A nanobody against MobB, side chain by side chain

The surface this nanobody covers lies at the C-terminal end of MobB, a molybdopterin guanine dinucleotide biosynthesis accessory protein from Desulfoluna. It comprises the last helix, neighbouring loops and the nearby N-terminus. Structures and binding outcomes throughout are computed predictions, with nothing measured.

Target: MTVTLSIVGTSGSGKTTLITRIIPLLQQKGYRVGVIKHTAHGFSMDHEGKDSWKHQQAGADAVMVASETAYALVKKVTPVRLEELEGQMKDLDLIITEGYKGSARPKIEVHRTETGKAPLKGLTKLVARITDAPQADGLPSLDPDDPQGVADFIATTFLE

Starting nanobody: EVQLVESGGGLVQAGGFLRLSCELRGSILGEQKMAWFRQAPGKEREFVAGMQFDTEYAEFVKGRFTISRDNAKSTVYLQMSSLKPEDTAIYFCARIKARASTYSPENVLYWGRGTQVTVSS

Folding the sequences together gives this model.
Amino acid sequence: MTVTLSIVGTSGSGKTTLITRIIPLLQQKGYRVGVIKHTAHGFSMDHEGKDSWKHQQAGADAVMVASETAYALVKKVTPVRLEELEGQMKDLDLIITEGYKGSARPKIEVHRTETGKAPLKGLTKLVARITDAPQADGLPSLDPDDPQGVADFIATTFLE
Amino acid sequence: EVQLVESGGGLVQAGGFLRLSCELRGSILGEQKMAWFRQAPGKEREFVAGMQFDTEYAEFVKGRFTISRDNAKSTVYLQMSSLKPEDTAIYFCARIKARASTYSPENVLYWGRGTQVTVSS
Repeated sequence: MTVTLSIVGTSGSGKTTLITRIIPLLQQKGYRVGVIKHTAHGFSMDHEGKDSWKHQQAGADAVMVASETAYALVKKVTPVRLEELEGQMKDLDLIITEGYKGSARPKIEVHRTETGKAPLKGLTKLVARITDAPQADGLPSLDPDDPQGVADFIATTFLE
Repeated sequence: EVQLVESGGGLVQAGGFLRLSCELRGSILGEQKMAWFRQAPGKEREFVAGMQFDTEYAEFVKGRFTISRDNAKSTVYLQMSSLKPEDTAIYFCARIKARASTYSPENVLYWGRGTQVTVSS
């Protein structure tokens, strides 16, 4: 059964850096890991001038590029639903979402004091914080400079 | 070494109450999937209550028991009320495999040693 876990936090809190550090550690434990990133802005995963880019510019509703070992799909969907995206990754052990703080998935918040921003409010299913400033609220606090400890915690809580 | 240590069992009159405790040693409790099971003499271990983010209870509990956790104490509780003689059993704390979809004995990763609850009429 594939588990979805959301890594949330304000801009500049270090979510992407943390996720990139823990992926190989989880893979070393034998888990297959996917990532879904939420962005409020448009995105491009393709280079200008490529055939697939040209197909997108012509207005194709979906473009797929495939090789023997990998594929990429860009598809216009309105609305984009997290459940549908998770469905594309059901063969994995863990899906990490970067963002999606409003979803019903379990969440770990990344927080750094040097951003000057307070921890997020109103989170449901908040499991732990990865922070340089532990909070006195009964949640586990994990060290952002110890990605092995973060990976160990995720594996114990969600995958073992 | 990870251990589950139960306490709080004992003898109690029918209609009474007890609070069982299960301390997790050697790991961060957090939101690990935890459960209570029980075993009466001559019977199979049966599910009582479980939790991770939501709680689940066996049908026979019918609002009489409440499972909870306190991360600061690394402890899971079973608050038992309106106790009946048929609640007499050894109660076991269990850590459930995180990806298991059901609370059944084959999904238990490790067990505690158990604590005896005896309800007299």

Numbering is sequential along each chain, without an antibody scheme. Initially, the binder's CDR1 lies against the target's Val127, Pro140, Phe153 and Thr156. CDR2 covers target Pro106, Lys125, Val127 and Phe158 and hydrogen-bonds to the Thr157 backbone, while CDR3 reaches both termini and Asp93. Mutations are always in the binder. Each variant is built on the best design so far, called the reference, and compared with it.

We begin with G30N in CDR1 and L109R in CDR3, where the old residues graze target Pro140 and Glu160, respectively. Should both be adopted, the target is predicted to be held about equally tightly, so the reference stays. Arg109 packs on Glu160, and Asn30 on Pro140 and Phe153, but binder Ile28 loses those two partners and binder Glu31 leaves target Val127. Gains and losses may cancel.

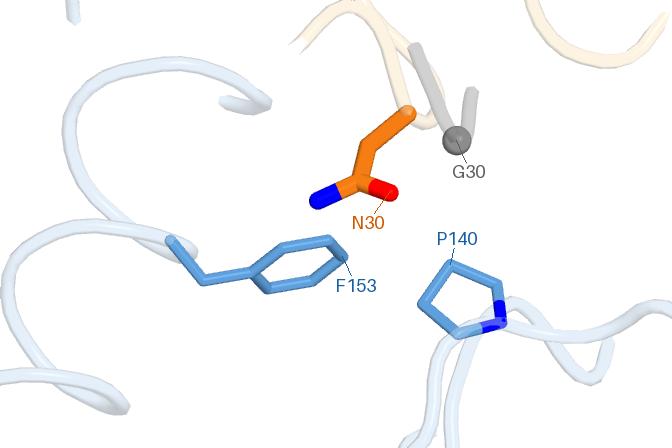
G30N beside target Pro140 and Phe153, with the old side chain gray, the new one orange and target residues blue. In every panel, a dashed line is a polar contact in that particular model; the discussion ignores those that don't recur across predictions.

Next come Q32L in CDR1 and K97G in CDR3. Gln32 rests on target Thr156, while Lys97 only brushes target Glu160. Here the pair lowers predicted binding and is dropped. Leu32 scarcely reaches Thr156, Gly97 remains marginal, and binder Ile28 and Glu31 lose their packing. A new salt bridge from binder Asp54 to target Lys125 apparently cannot compensate.

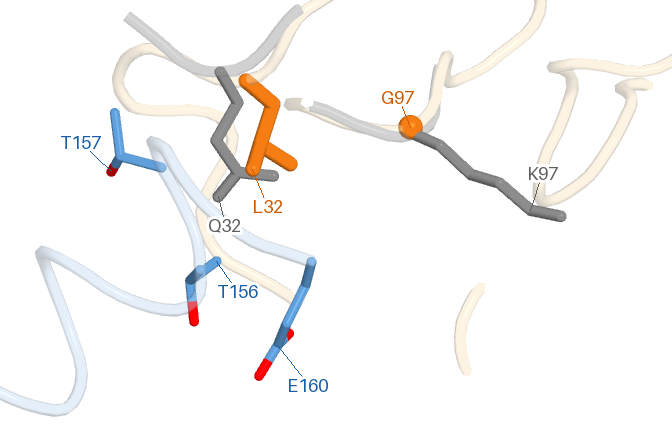
Q32L and K97G with target Thr156, Thr157 and Glu160.

S27N in CDR1 and L109K replace residues in faint contact with target Thr156 and Glu160, respectively. Their effect on predicted binding is positive, and both enter the reference. Asn27 stays peripheral, whereas Lys109 packs on Glu160. A lysine plausibly suits this acidic chain end, although neither mutation is tested alone.

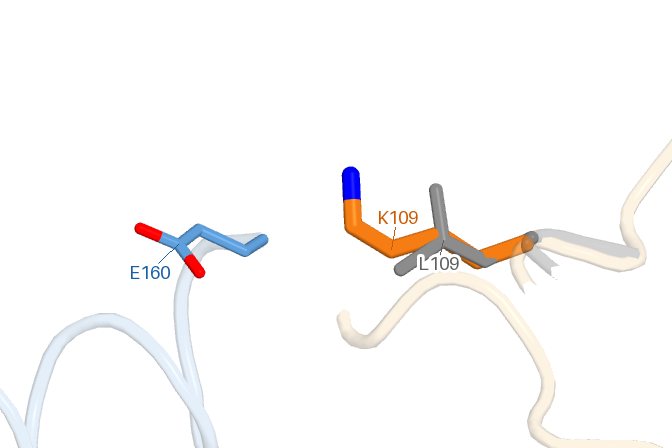
L109K next to target Glu160.

R95L and A98M both alter CDR3. Arg95 hydrogen-bonds to the backbone of target Thr156 and Glu160; Ala98 packs on target Phe158 and Leu159 and shares a backbone hydrogen bond with Glu160. This variant is predicted to associate far less readily than the reference and is discarded. No reliable binding mode emerges. Leucine's side chain cannot donate hydrogen bonds and methionine may crowd the helix end, so either could be responsible.

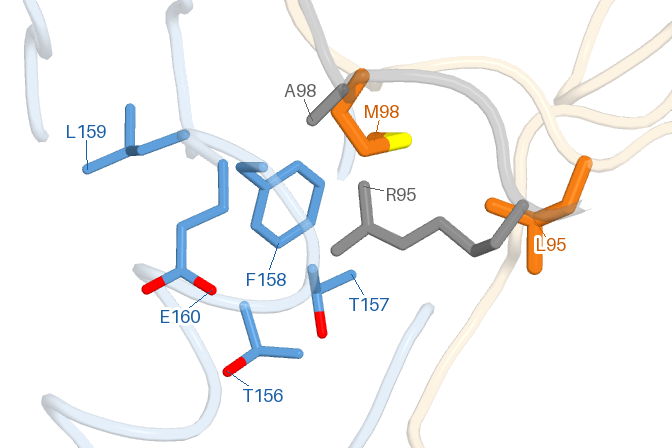
R95L and A98M with target residues Thr156 through Glu160.

R95K and K97R exchange the basic residues at the same hydrogen-bonding Arg95 and at Lys97, on the fringe of target Glu160. Should they be adopted, the target is expected to be held more tightly, so this becomes the reference. Lys95 keeps only the bond to the target's Thr156 backbone, and Arg97 still hardly meets Glu160. The contacts do not explain the gain.

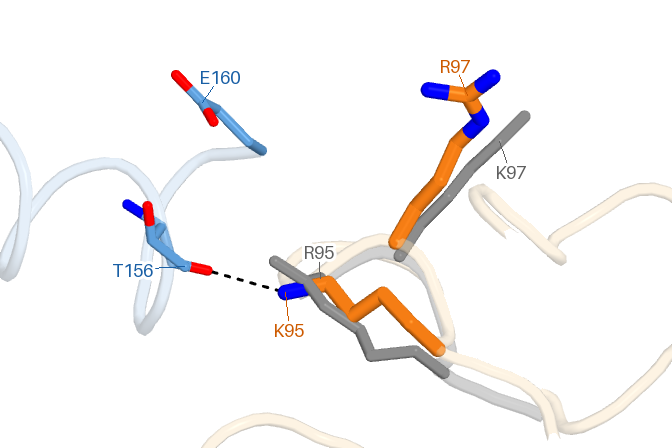
R95K and K97R near target Thr156 and Glu160.

Q32V shortens the residue on target Thr156, and F53R replaces the CDR2 ring lying on target Pro106, Lys125 and Val127. Here the mutations sharply lower predicted binding and are not kept. The nanobody cannot be placed with confidence. Arginine would bring positive charge to a largely nonpolar patch beside a lysine, but the branched valine may also contribute.

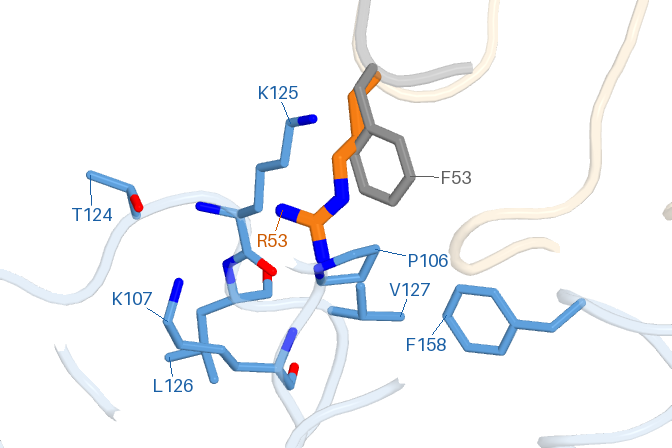
F53R, laid onto the earlier design's pose, among target Pro106, Lys125, Val127 and Phe158.

I28P and R97Y change the isoleucine packed on target Pro140 and Phe153 and the arginine skimming target Glu160. The computed effect on binding is strongly negative, leaving the reference unchanged. Pro28 finds no stable partner and Tyr97 remains marginal. Binder Glu31 leaves target Val127, Phe53 leaves target Lys125, and Lys95 loses its hydrogen bond. Binder Gln52 and Asp54 gain polar contacts with target Thr157 and Lys125, but these seem a poor exchange.

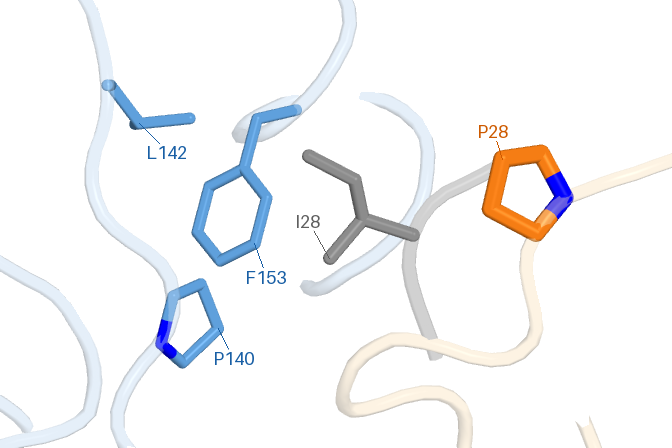
I28P with target Pro140, Leu142 and Phe153.

G30I enlarges the glycine at the edge of target Pro140, while F53Y adds a hydroxyl to the ring on target Pro106, Lys125 and Val127. The variant is predicted to associate much less readily and is set aside. Its position on the target is uncertain. The hydroxyl may be hard to bury, or isoleucine may strain CDR1.

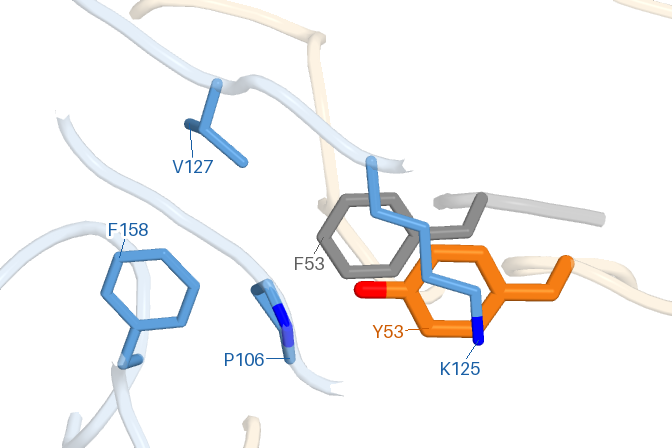
F53Y with target Pro106, Lys125, Val127 and Phe158.

Q32P and K109R replace residues packed on target Thr156 and Glu160, respectively. Should they be adopted, the modelled hold on the target is far weaker, so the reference stands. Pro32 still meets Thr156, but Arg109 only grazes Glu160. Binder Leu29 gains contacts with target Asp152 and Thr156, and binder Glu31 trades target Val127 for a backbone hydrogen bond with Thr157. Binder Ile28 loses both partners, suggesting an unfavorable shift of CDR1.

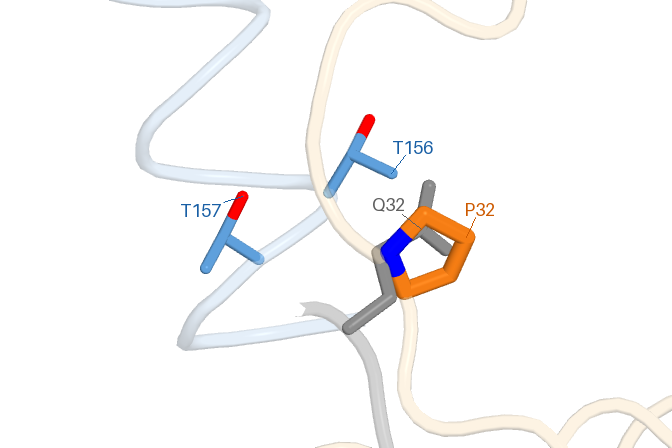
Q32P beside target Thr156 and Thr157.

Q32H alone puts a ring in place of the glutamine on target Thr156. Here the mutation greatly lowers predicted binding and is left behind. His32 still packs on Thr156, and binder Glu31 and Gln52 gain hydrogen bonds with target Thr157. Yet binder Ile28 and Glu31 again lose their original packing. Glutamine may therefore matter for how it seats the whole loop.

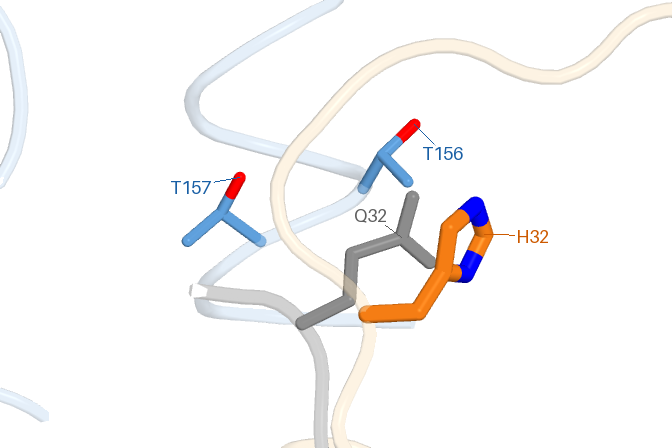
Q32H beside target Thr156 and Thr157.

R99M changes the CDR3 arginine that packs on target Met1, Val3 and Leu159, forms a salt bridge with Asp93 and hydrogen-bonds to the Leu159 backbone. Its predicted effect on binding is severely negative, and arginine stays. No dependable complex is obtained. Methionine offers a long nonpolar chain but neither polar interaction, so arginine's charged tip is probably essential.

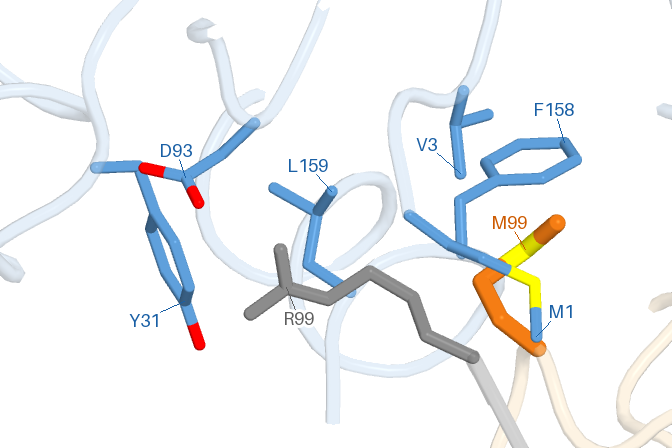
R99M among target Met1, Val3, Tyr31, Asp93, Phe158 and Leu159.

E31A trims the CDR1 glutamate lying against target Val127. This variant is predicted to associate more readily and becomes the reference. Ala31 keeps the same contact. A methyl group evidently suffices, and it likely avoids the cost of stripping water from a carboxylate beside a nonpolar residue.

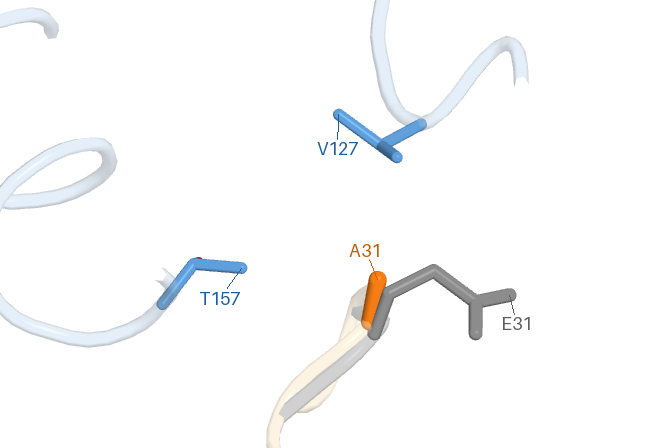
E31A with target Val127 and Thr157.

I28Y puts an aromatic ring in place of the isoleucine on target Pro140 and Phe153. Should it be adopted, the target is expected to be held much more weakly, so isoleucine remains. Tyr28 keeps both partners, while binder Lys109 loses target Glu160. The bulkier ring may displace the nanobody, though the contacts hardly explain so large a drop.

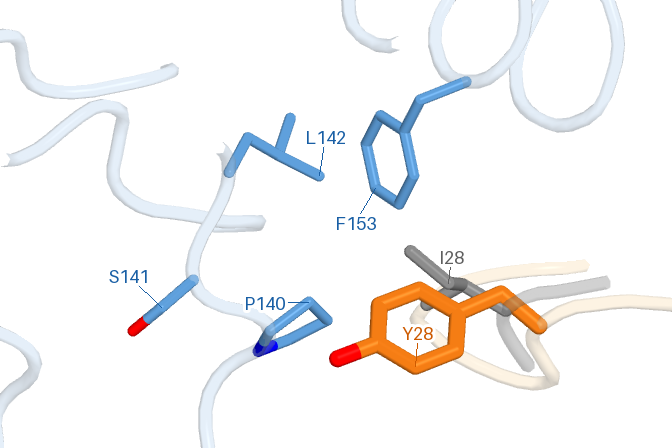
I28Y with target Pro140, Ser141, Leu142 and Phe153.

K109Y replaces the lysine packed on target Glu160. Here the mutation keeps predicted binding roughly steady, and the reference retains lysine. Tyr109 also packs on Glu160, suggesting that this position does not need a positive charge.

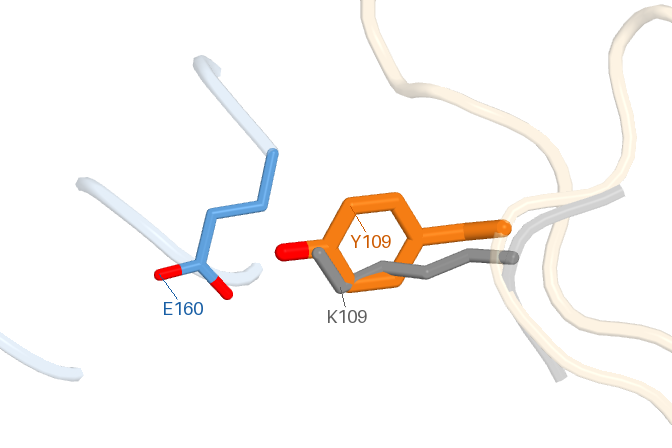
K109Y next to target Glu160.

I28Q makes the residue on target Pro140 and Phe153 polar, and R99L removes the arginine linking target Met1, Val3, Asp93 and Leu159. The effect on computed binding is strongly negative, and neither is kept. The model finds no convincing placement. Given R99M, losing arginine could suffice, so the cost of Gln28 remains unknown.

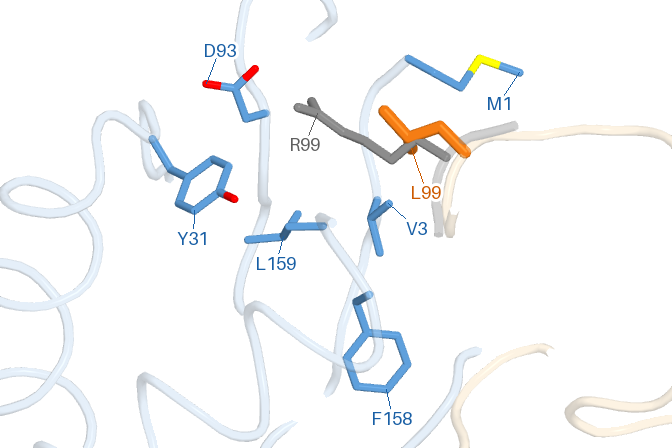
R99L among target Met1, Val3, Tyr31, Asp93, Phe158 and Leu159.

The best design overall carries S27N, E31A, R95K, K97R and L109K, and is predicted to bind far better than the start. Its confidently modelled interface also includes framework Asn71 against target Pro140.

Final nanobody: EVQLVESGGGLVQAGGFLRLSCELRGNILGAQKMAWFRQAPGKEREFVAGMQFDTEYAEFVKGRFTISRDNAKSTVYLQMSSLKPEDTAIYFCAKIRARASTYSPENVKYWGRGTQVTVSS

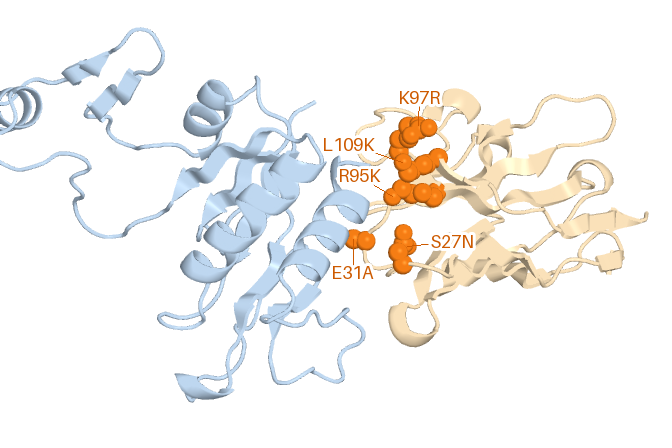
The whole final complex, with the target pale blue, the binder pale orange and side chains that differ from the start as orange spheres.

For this target, the predictions favor arginine at binder position 99, combining nonpolar packing with a salt bridge to target Asp93. In CDR1 they favor isoleucine at 28 on target Pro140 and Phe153, small, uncharged alanine at 31 on Val127, and glutamine at 32 on Thr156. Evidence from paired mutations also supports phenylalanine at 53 on target Pro106, Lys125 and Val127, a hydrogen-bond donor such as lysine at 95, and a small residue at 98 against the helix end. Position 109 accepts lysine or tyrosine beside target Glu160.

The predictions disfavor a nonpolar residue at binder position 99, tyrosine at 28, histidine at 32 and, less certainly, proline at 28 or 32 and polar additions at 53. Extra hydrogen bonds or salt bridges do not rescue the variants that lose CDR1's packing on target Pro140 and Phe153.